The target was an AlpA family transcriptional regulator from Actinomycetota.

Target sequence: MAPQVELDDLLDAEQVAEVLGLSSRGAVSVYRRRYSDFPAPVLERSSGRCQLWARADVVAWGRSRQR

Starting nanobody, numbered sequentially along the chain: QVQLVESGGGLVQAGGSLRLSCAVSGRISDIVLLGWFRQAPGKEREFVATILVDNSITLYADSVKGRFTISRDTAKNMVFLQMNSLKIEDTALYYCAVKAEGDSIRPGKVSSYDYWGQGTQVTVSS

Predicted structure:
Amino acid sequence: MAPQVELDDLLDAEQVAEVLGLSSRGAVSVYRRRYSDFPAPVLERSSGRCQLWARADVVAWGRSRQR
Amino acid sequence: QVQLVESGGGLVQAGGSLRLSCAVSGRISDIVLLGWFRQAPGKEREFVATILVDNSITLYADSVKGRFTISRDTAKNMVFLQMNSLKIEDTALYYCAVKAEGDSIRPGKVSSYDYWGQGTQVTVSS
């Protein structure tokens, strides 16, 4: 029923920052507010503090940008 | 606080099947991950499988893919691990674990999980 993915296919906010070359997870929150096309998390709880993203979405978005 | 009680372990021949159950109680609304880990004698506790709380995604260790299935009965707050095609290498103490809400979410990391059961023994014989 639930789709299966690989462990490396999911990123928390700190891992998103690493993939995008950002200074911290805090920068991810800033990017998310600033860029309307920033990928949405696949899981989000606790008013945005518990977040997981798909690696593919983050990588694709990062390749479309210079930063 | 969250309490976890595993059951369903036992002795089984290689190639056989077992189904593990985990009853989850307490402060359930905070849970974001529910998973299974295992520890063989002399080894570190290792990831087996996790399901996200919204049942959207399952994750498995490479060693169990295609043989093990994690599932939930959300109405009864149960988590299951169906183990098929069991191998001697699957012999271990199996733990149910949950991650409550927090900043770091690493589904395959033992340190990411906040609450643990006492474990149920699975022994696979040749």
């Amino acid at each position: 029923m639930a789709p299966q993915v690989e462990l490396d296919d999911l990123l928390d906010a700190e891992q998103v920052a690493e993939v995008l070359g950002l200074s911290s997870r805090g920068a991810v929150s800033v990017y998310r507010r600033r860029y309307s096309d920033f990928p949405a998390p696949v899981l989000e709880r606790s008013s945005g503090r518990c977040q997981l993203w798909a690696r593919a979405d983050v990588v694709a978005w990062g390749r479309s940008r210079q930063r | 606080q969250v309490q976890l009680v595993e059951s369903g372990g036992g002795l089984v021949q290689a190639g056989g099947s077992l189904r593990l159950s985990c009853a989850v109680s307490g402060r359930i609304s905070d849970i974001v991950l529910l998973g299974w880990f295992r520890q063989a004698p002399g080894k570190e506790r290792e990831f087996v499988a996790t399901i996200l709380v919204d049942n959207s995604i399952t994750l498995y260790a490479d060693s169990v893919k295609g043989r093990f299935t994690i599932s939930r009965d959300t109405a009864k707050n149960m988590v299951f691990l169906q183990m098929n095609s069991l191998k001697i290498e699957d012999t271990a103490l199996y733990y149910c674990a949950v991650k409550a809400e927090g900043d770091s979410i690493r589904p395959g990391k033992v340190s990411s999980y906040d609450y643990w059961g006492q474990g149920t023994q699975v022994t696979v014989s040749s």

All structures and outcomes described here were predicted; none was measured.

The S29F mutant was predicted to bind the target about as well as the starting design, which remained the current lead. Binder Ser29, in CDR1, hydrogen-bonded to target Arg45 through its backbone. Phenylalanine kept that bond and added no contact, suggesting that the side chain mattered little.

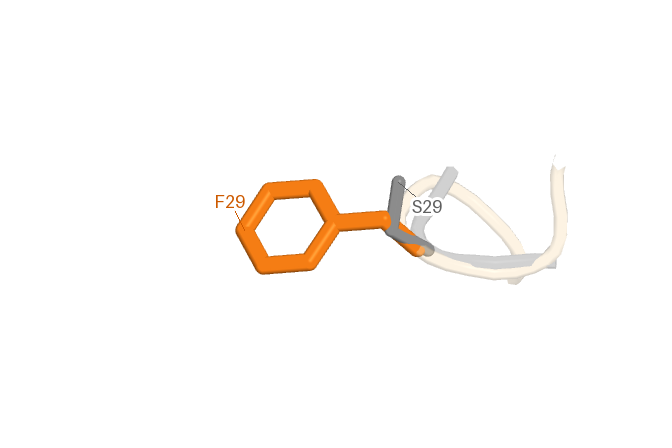
Close-up of S29F, with the old side chain gray and the new one orange; target residues, blue in close-ups, were too distant to be drawn here. Dashes in these pictures mark polar contacts in a single prediction; the text counts only contacts that most of the models share.

The T58W variant lost predicted affinity and was dropped. Binder Thr58, in CDR2, paired its backbone with those of target Pro3 and Val5 and made a further hydrogen bond to the Pro3 backbone. The variant could not be placed reliably, so crowding by the bulky indole was only a possible explanation.

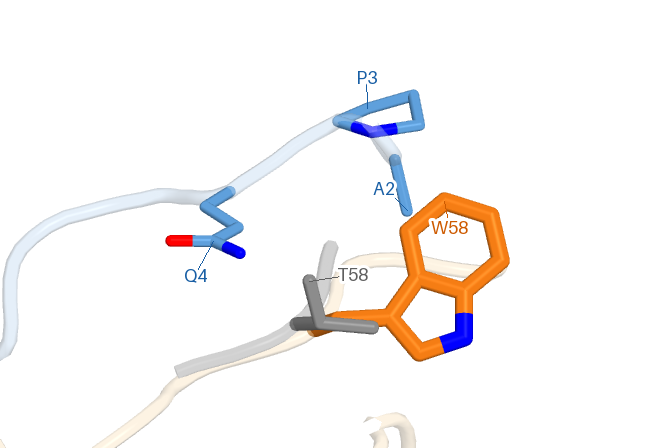
T58W beside target Ala2, Pro3 and Gln4.

With L52P, S56P and R106Y installed, the nanobody was predicted to be an inferior binder. In the current lead, CDR2 Leu52 rested against target Leu43, binder Ser56 grazed the target's N-terminus, and CDR3 Arg106 formed a salt bridge with target Asp12. No dependable complex emerged. The prolines may have distorted CDR2, and tyrosine removed a complementary charge, but these effects could not be separated.

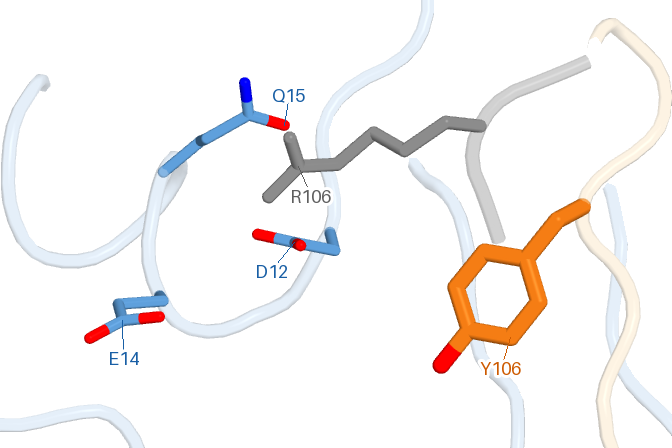
R106Y with target Asp12, Glu14 and Gln15.

The G102Y mutant was expected to bind less avidly than the current lead. Binder Gly102, in CDR3, lay just within reach of target Arg49 and Cys50. The variant's binding mode was uncertain, but the loop may have lacked room for a ring or needed the flexibility of glycine.

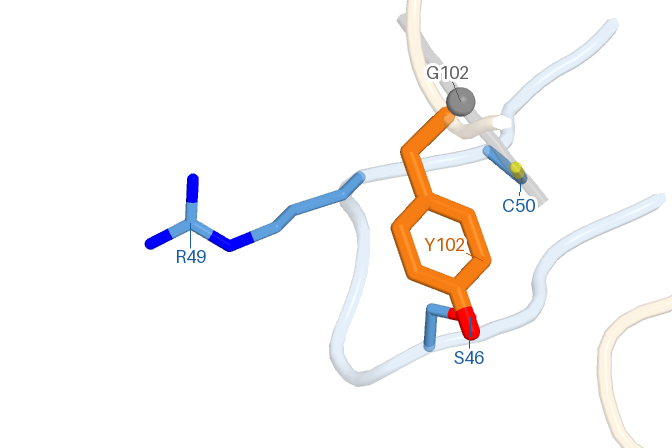
G102Y near target Ser46, Arg49 and Cys50.

The D103Y variant gained predicted affinity and became the current lead. Binder Asp103, in CDR3, had hydrogen-bonded through its backbone to target Arg25. Tyrosine instead lay against target Arg25 and Arg49 and paired its backbone with that of Arg49. An aromatic ring suits the flat, charged head and aliphatic stem of arginine, which plausibly outweighed the loss of contacts from binder Ser104 to target Asp12 and from binder Ile105 to target Gln51.

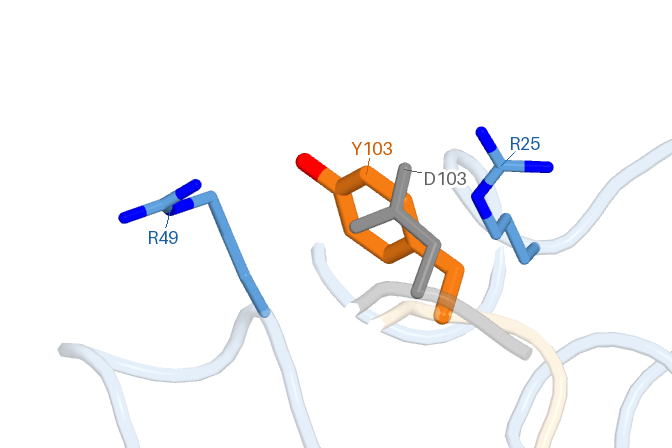
D103Y with target Arg25 and Arg49.

With D54Y installed, the modelled binder was far inferior. Binder Asp54, in CDR2, had touched target Leu43, whereas tyrosine leaned on target Arg45 and hydrogen-bonded to it. Binder Ser29 lost its bond to that arginine, and binder Ile57 and Leu59 left target Leu10, although Ile57 reached target Pro3. Accommodating the ring apparently cost more than its new contacts returned.

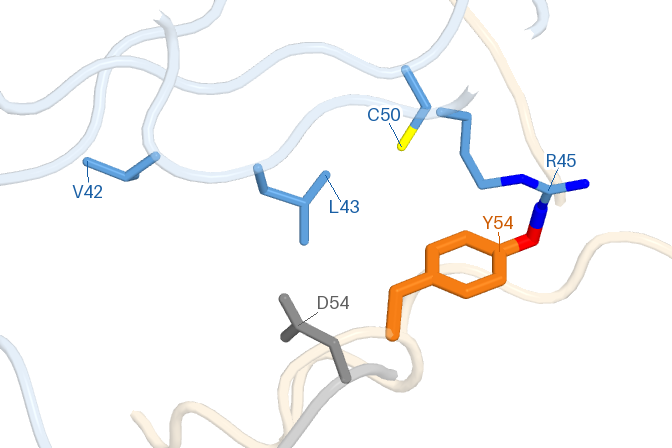
D54Y among target Val42, Leu43, Arg45 and Cys50.

The V32T mutant was predicted to bind less avidly than the current lead. At this CDR1 position, valine and threonine both contacted target Arg45 and Cys50. Binder Ile31 and Asp54 gained polar contacts with that arginine, while binder Ile57 lost target Leu10. The contacts did not clearly explain the decline, though partly burying a hydroxyl in place of a methyl may have been costly.

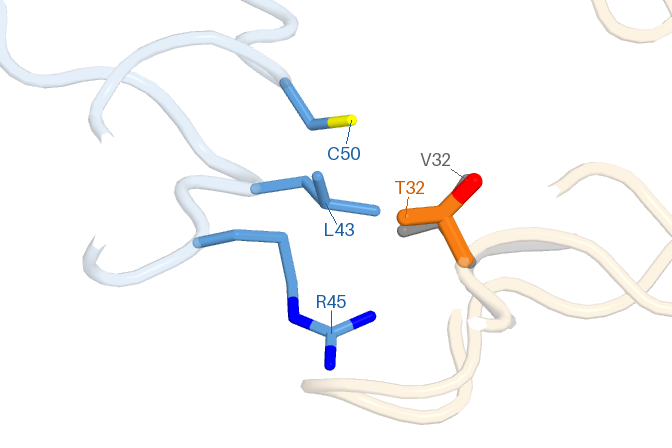
V32T beside target Leu43, Arg45 and Cys50.

The variant carrying L59G, I105V and R106Y lost much of its predicted affinity and had no well-defined placement. In the current lead, CDR2 Leu59 covered target Val5, Leu7 and Leu10, and CDR3 Ile105 met target Cys50 and Leu52. Binder Arg106 by then formed salt bridges with target Asp12 and Glu14. Removing nonpolar surface and positive charge together probably weakened both loops' hold.

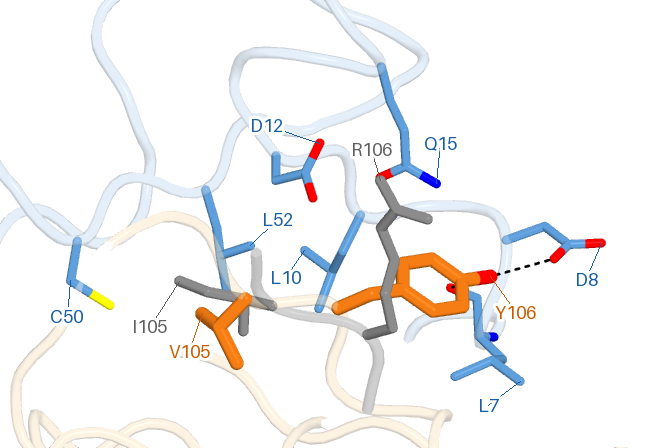
R106Y and I105V with target residues including Asp12, Gln15, Cys50 and Leu52.

With I57K, T58P and S104D installed, the binder was predicted to be far poorer, and its position on the target was unresolved. Lysine put a charge where binder Ile57 had met the nonpolar target Val5 and Leu10. Proline removed the amide hydrogen that binder Thr58 could offer for backbone pairing, and aspartate at CDR3 position 104 brought a like charge near target Asp12. Any of these could have contributed.

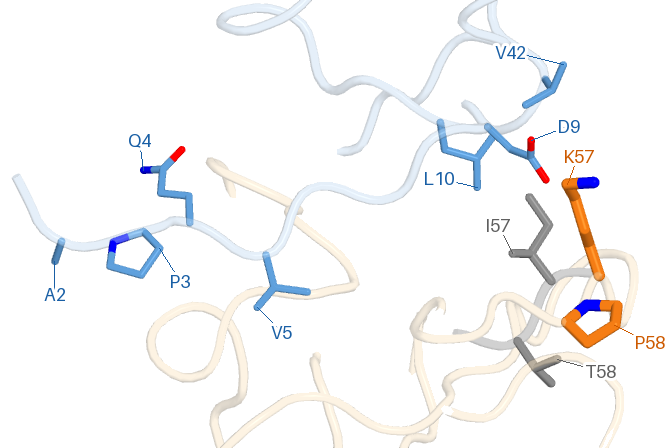
I57K and T58P with target residues including Pro3, Val5, Leu10 and Val42.

The mutant combining T58N, L59F and E101Q was expected to bind far less avidly. Binder Asn58 kept the backbone pairing but not the extra bond to target Pro3, and binder Phe59 kept leucine's partners. In CDR3, Glu101 had formed a salt bridge with target Arg45, hydrogen-bonded to target Ser46 and touched target Cys50; glutamine made no persistent contact. Backbone bonds from binder Ser29 and Tyr103 also disappeared. The damage could not be assigned to one mutation.

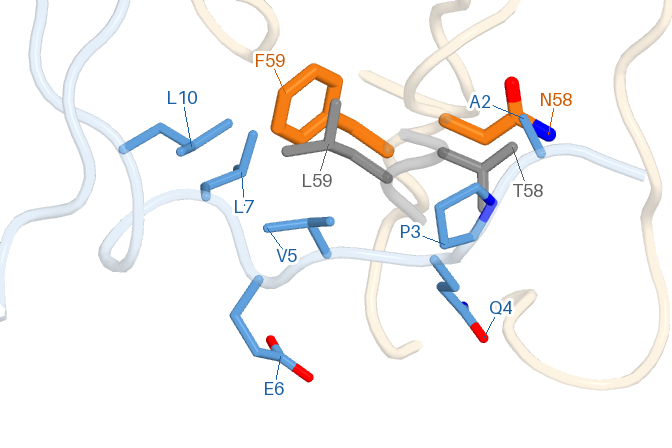
L59F and T58N alongside target Ala2 through Leu7 and Leu10.

The G102W variant suffered a large loss of predicted affinity. Replacing the binder glycine beside target Arg49 and Cys50 again left no trustworthy model of the complex. Together with G102Y, this suggested that the sparse contacts there did not signal space for an aromatic ring.

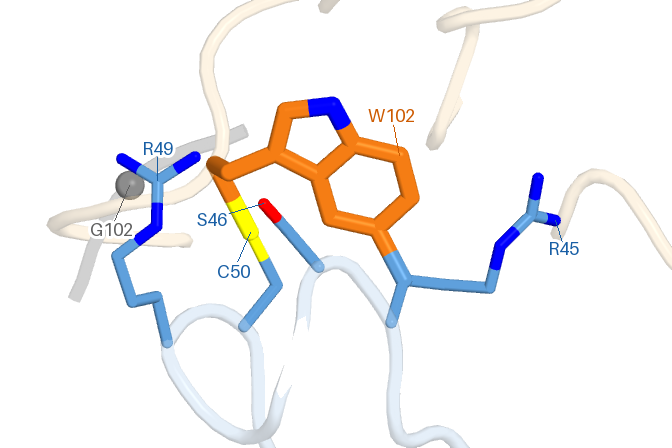
G102W near target Arg45, Ser46, Arg49 and Cys50.

With D54N, S104Y and R106Y installed, the binder was computed to be markedly inferior and adopted no clear binding mode. The mutations neutralized binder Asp54 beside target Leu43, enlarged binder Ser104 near target Asp12, and removed the charge pairing binder Arg106 with target Asp12 and Glu14. R106Y was a recurring suspect, but had not been tested alone.

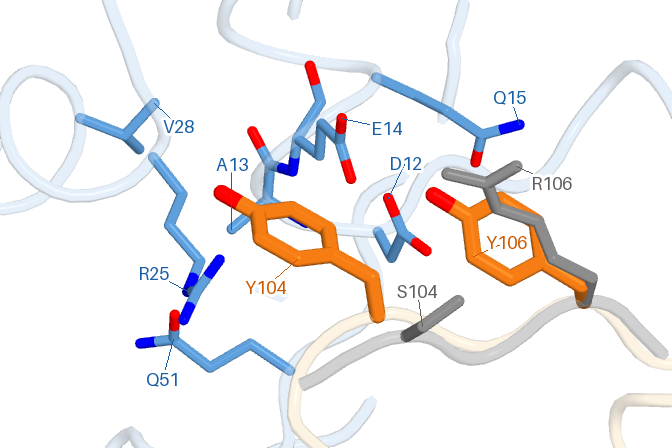
R106Y and S104Y, laid onto the earlier design's pose, with target residues including Asp12, Glu14, Gln15 and Arg25.

The I105V mutant was predicted to bind much as the current lead did and was not retained. Valine preserved the backbone hydrogen bond to target Asp12 and the contact with target Leu52, but no longer reached target Cys50. Binder Glu101 also lost that cysteine, and binder Leu59 lost target Val5. The extra carbon of isoleucine seemed dispensable, so this mutation alone was unlikely to explain the earlier loss with L59G and R106Y.

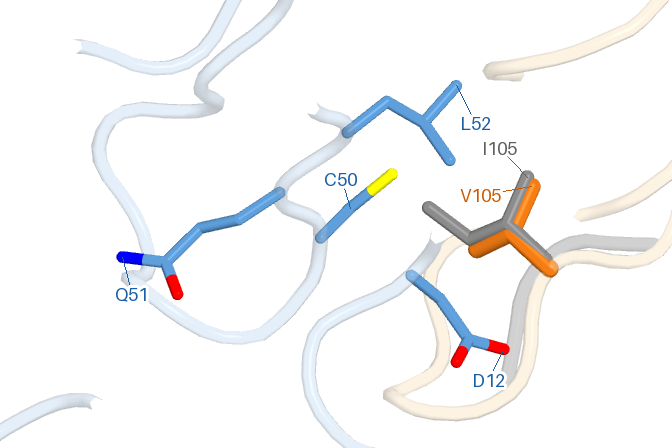
I105V with target Asp12, Cys50, Gln51 and Leu52.

The P107S variant lost predicted affinity. Binder Pro107, in CDR3, only brushed target Leu7, whereas serine hydrogen-bonded to target Asp8. The nanobody shifted, gaining some contacts but separating binder Leu52 from target Leu52 and binder Ile57 from target Val5, and breaking the backbone pairing of binder Thr58 with target Pro3. Proline may have served mainly to hold the loop's shape.

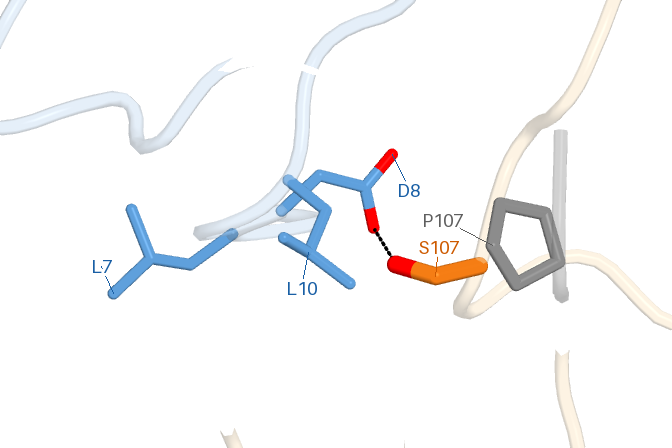
P107S beside target Leu7, Asp8 and Leu10.

With L52F, V53L and G102R installed, the binder was expected to be far weaker and could not be positioned with confidence. Binder Leu52 had nestled against target Leu43 and Leu52, with binder Val53 at the fringe of target Leu43 and Arg45. Enlarging both may have crowded CDR2, while G102R introduced bulk and positive charge beside target Arg49.

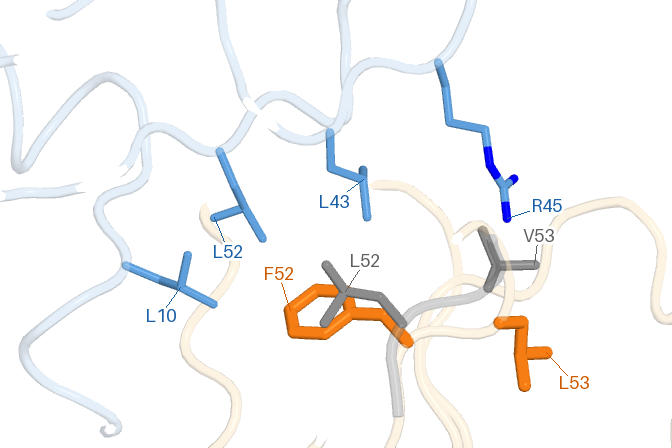
L52F and V53L with target Leu10, Leu43, Arg45 and Leu52.

The E101N mutant was predicted to bind about as avidly as the current lead and was not adopted. Asparagine gave up the salt bridge to target Arg45 but kept the hydrogen bond to target Ser46 and the contact with target Cys50. Binder Tyr103 lost its backbone bond to target Arg49. Neither lost interaction appeared essential, which cautioned against blaming charge alone for the earlier variant containing E101Q.

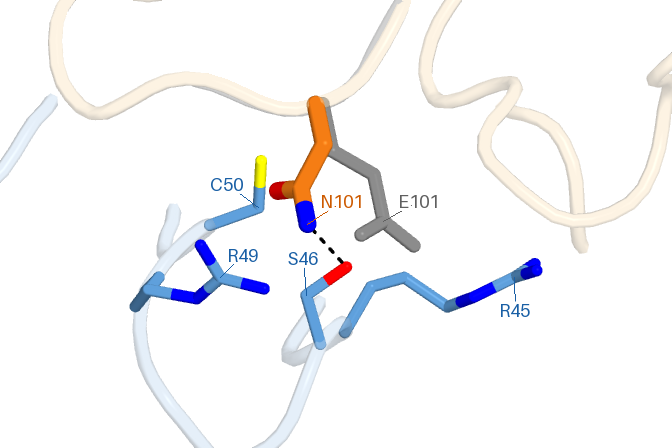
E101N among target Arg45, Ser46, Arg49 and Cys50.

The I31W variant gained predicted affinity and became the current lead, retaining D103Y. Binder Ile31, in CDR1, had scarcely reached target Arg45, whereas tryptophan hydrogen-bonded to it through the backbone. Binder Asp54 gained a salt bridge to the same arginine, and binder Ile57 exchanged target Leu10 for Pro3. The indole had no evident target partner, so it may have acted indirectly by settling the loops around the arginine.

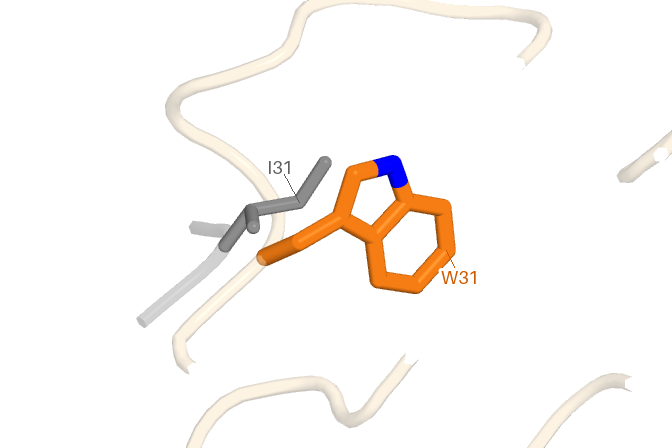
I31W, with no target residue near enough to be drawn.

With D30Q, S56G and L59A installed, the nanobody was predicted to be a superior binder, and all three mutations entered the current lead. In CDR1, Gln30 made a backbone hydrogen bond to target Arg45, which aspartate had only skimmed. Binder Gly56, like serine, remained marginal to target Ala2 and Pro3, and binder Ala59 kept target Val5 and Leu7 but lost Leu10. Binder Val32 gained target Leu43 and Arg45, and binder Ile57 gained target Val42, although binder Asp54 lost packing and Thr58 its extra hydrogen bond. Smaller CDR2 side chains may have let the loops reseat, but no single mutation could be credited.

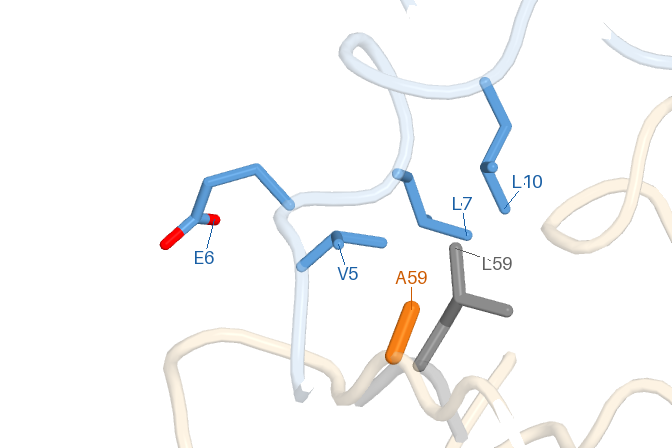
L59A with target Val5, Glu6, Leu7 and Leu10.

The T58M mutant was expected to bind about as well as the current lead and was not kept. Methionine preserved the backbone pairing with target Pro3 and Val5. This position therefore seemed to work through its main chain, accepting a flexible side chain although tryptophan had been unfavorable in the starting design.

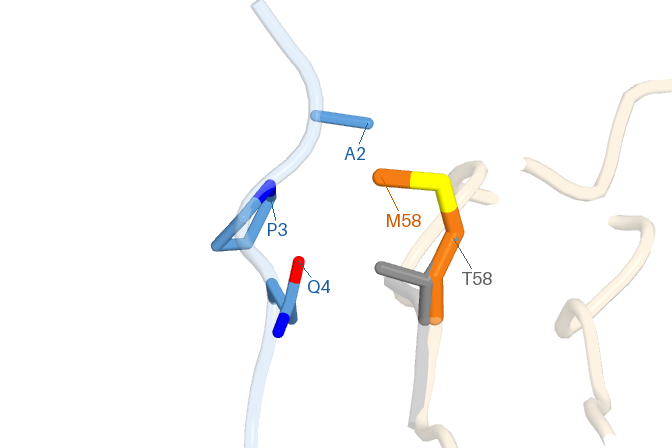
T58M beside target Ala2, Pro3 and Gln4.

The best design overall carried D30Q, I31W, S56G, L59A and D103Y. It was predicted to bind far better than the starting nanobody, with a confidently modelled interface.

Final sequence: QVQLVESGGGLVQAGGSLRLSCAVSGRISQWVLLGWFRQAPGKEREFVATILVDNGITAYADSVKGRFTISRDTAKNMVFLQMNSLKIEDTALYYCAVKAEGYSIRPGKVSSYDYWGQGTQVTVSS

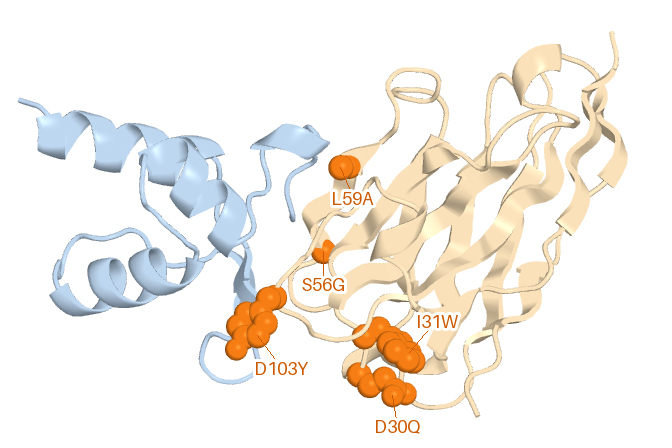
The whole final complex, with the target pale blue, the binder pale orange and the side chains that differ from the start as orange spheres.

The predictions favored a binder that surrounded target Arg45, using the backbone of CDR1 residues 29 to 31, a salt bridge from Asp54 and nonpolar contact from Val32. Tryptophan was preferred to isoleucine at binder position 31, and valine to threonine at 32. In CDR2, they favored backbone pairing between position 58 and the target's N-terminal segment, flanked by nonpolar side chains at 52, 57 and 59, with alanine sufficient at 59 in the final combination. In CDR3, they favored tyrosine at 103 against target Arg25 and Arg49, isoleucine or valine at 105 against target Leu52, and glutamate or asparagine at 101 to reach target Ser46. A positive charge at binder position 106, facing target Asp12 and Glu14, probably helped, although it was only ever removed alongside other changes.

The predictions disfavored large aromatic residues at binder positions 54, 58 and 102, serine in place of Pro107, and combinations that put proline into CDR2. Binder Gly102 and Pro107 appeared worth preserving despite their modest contacts, and a new hydrogen bond brought no predicted benefit in the variants where it came with wider disruption of the interface.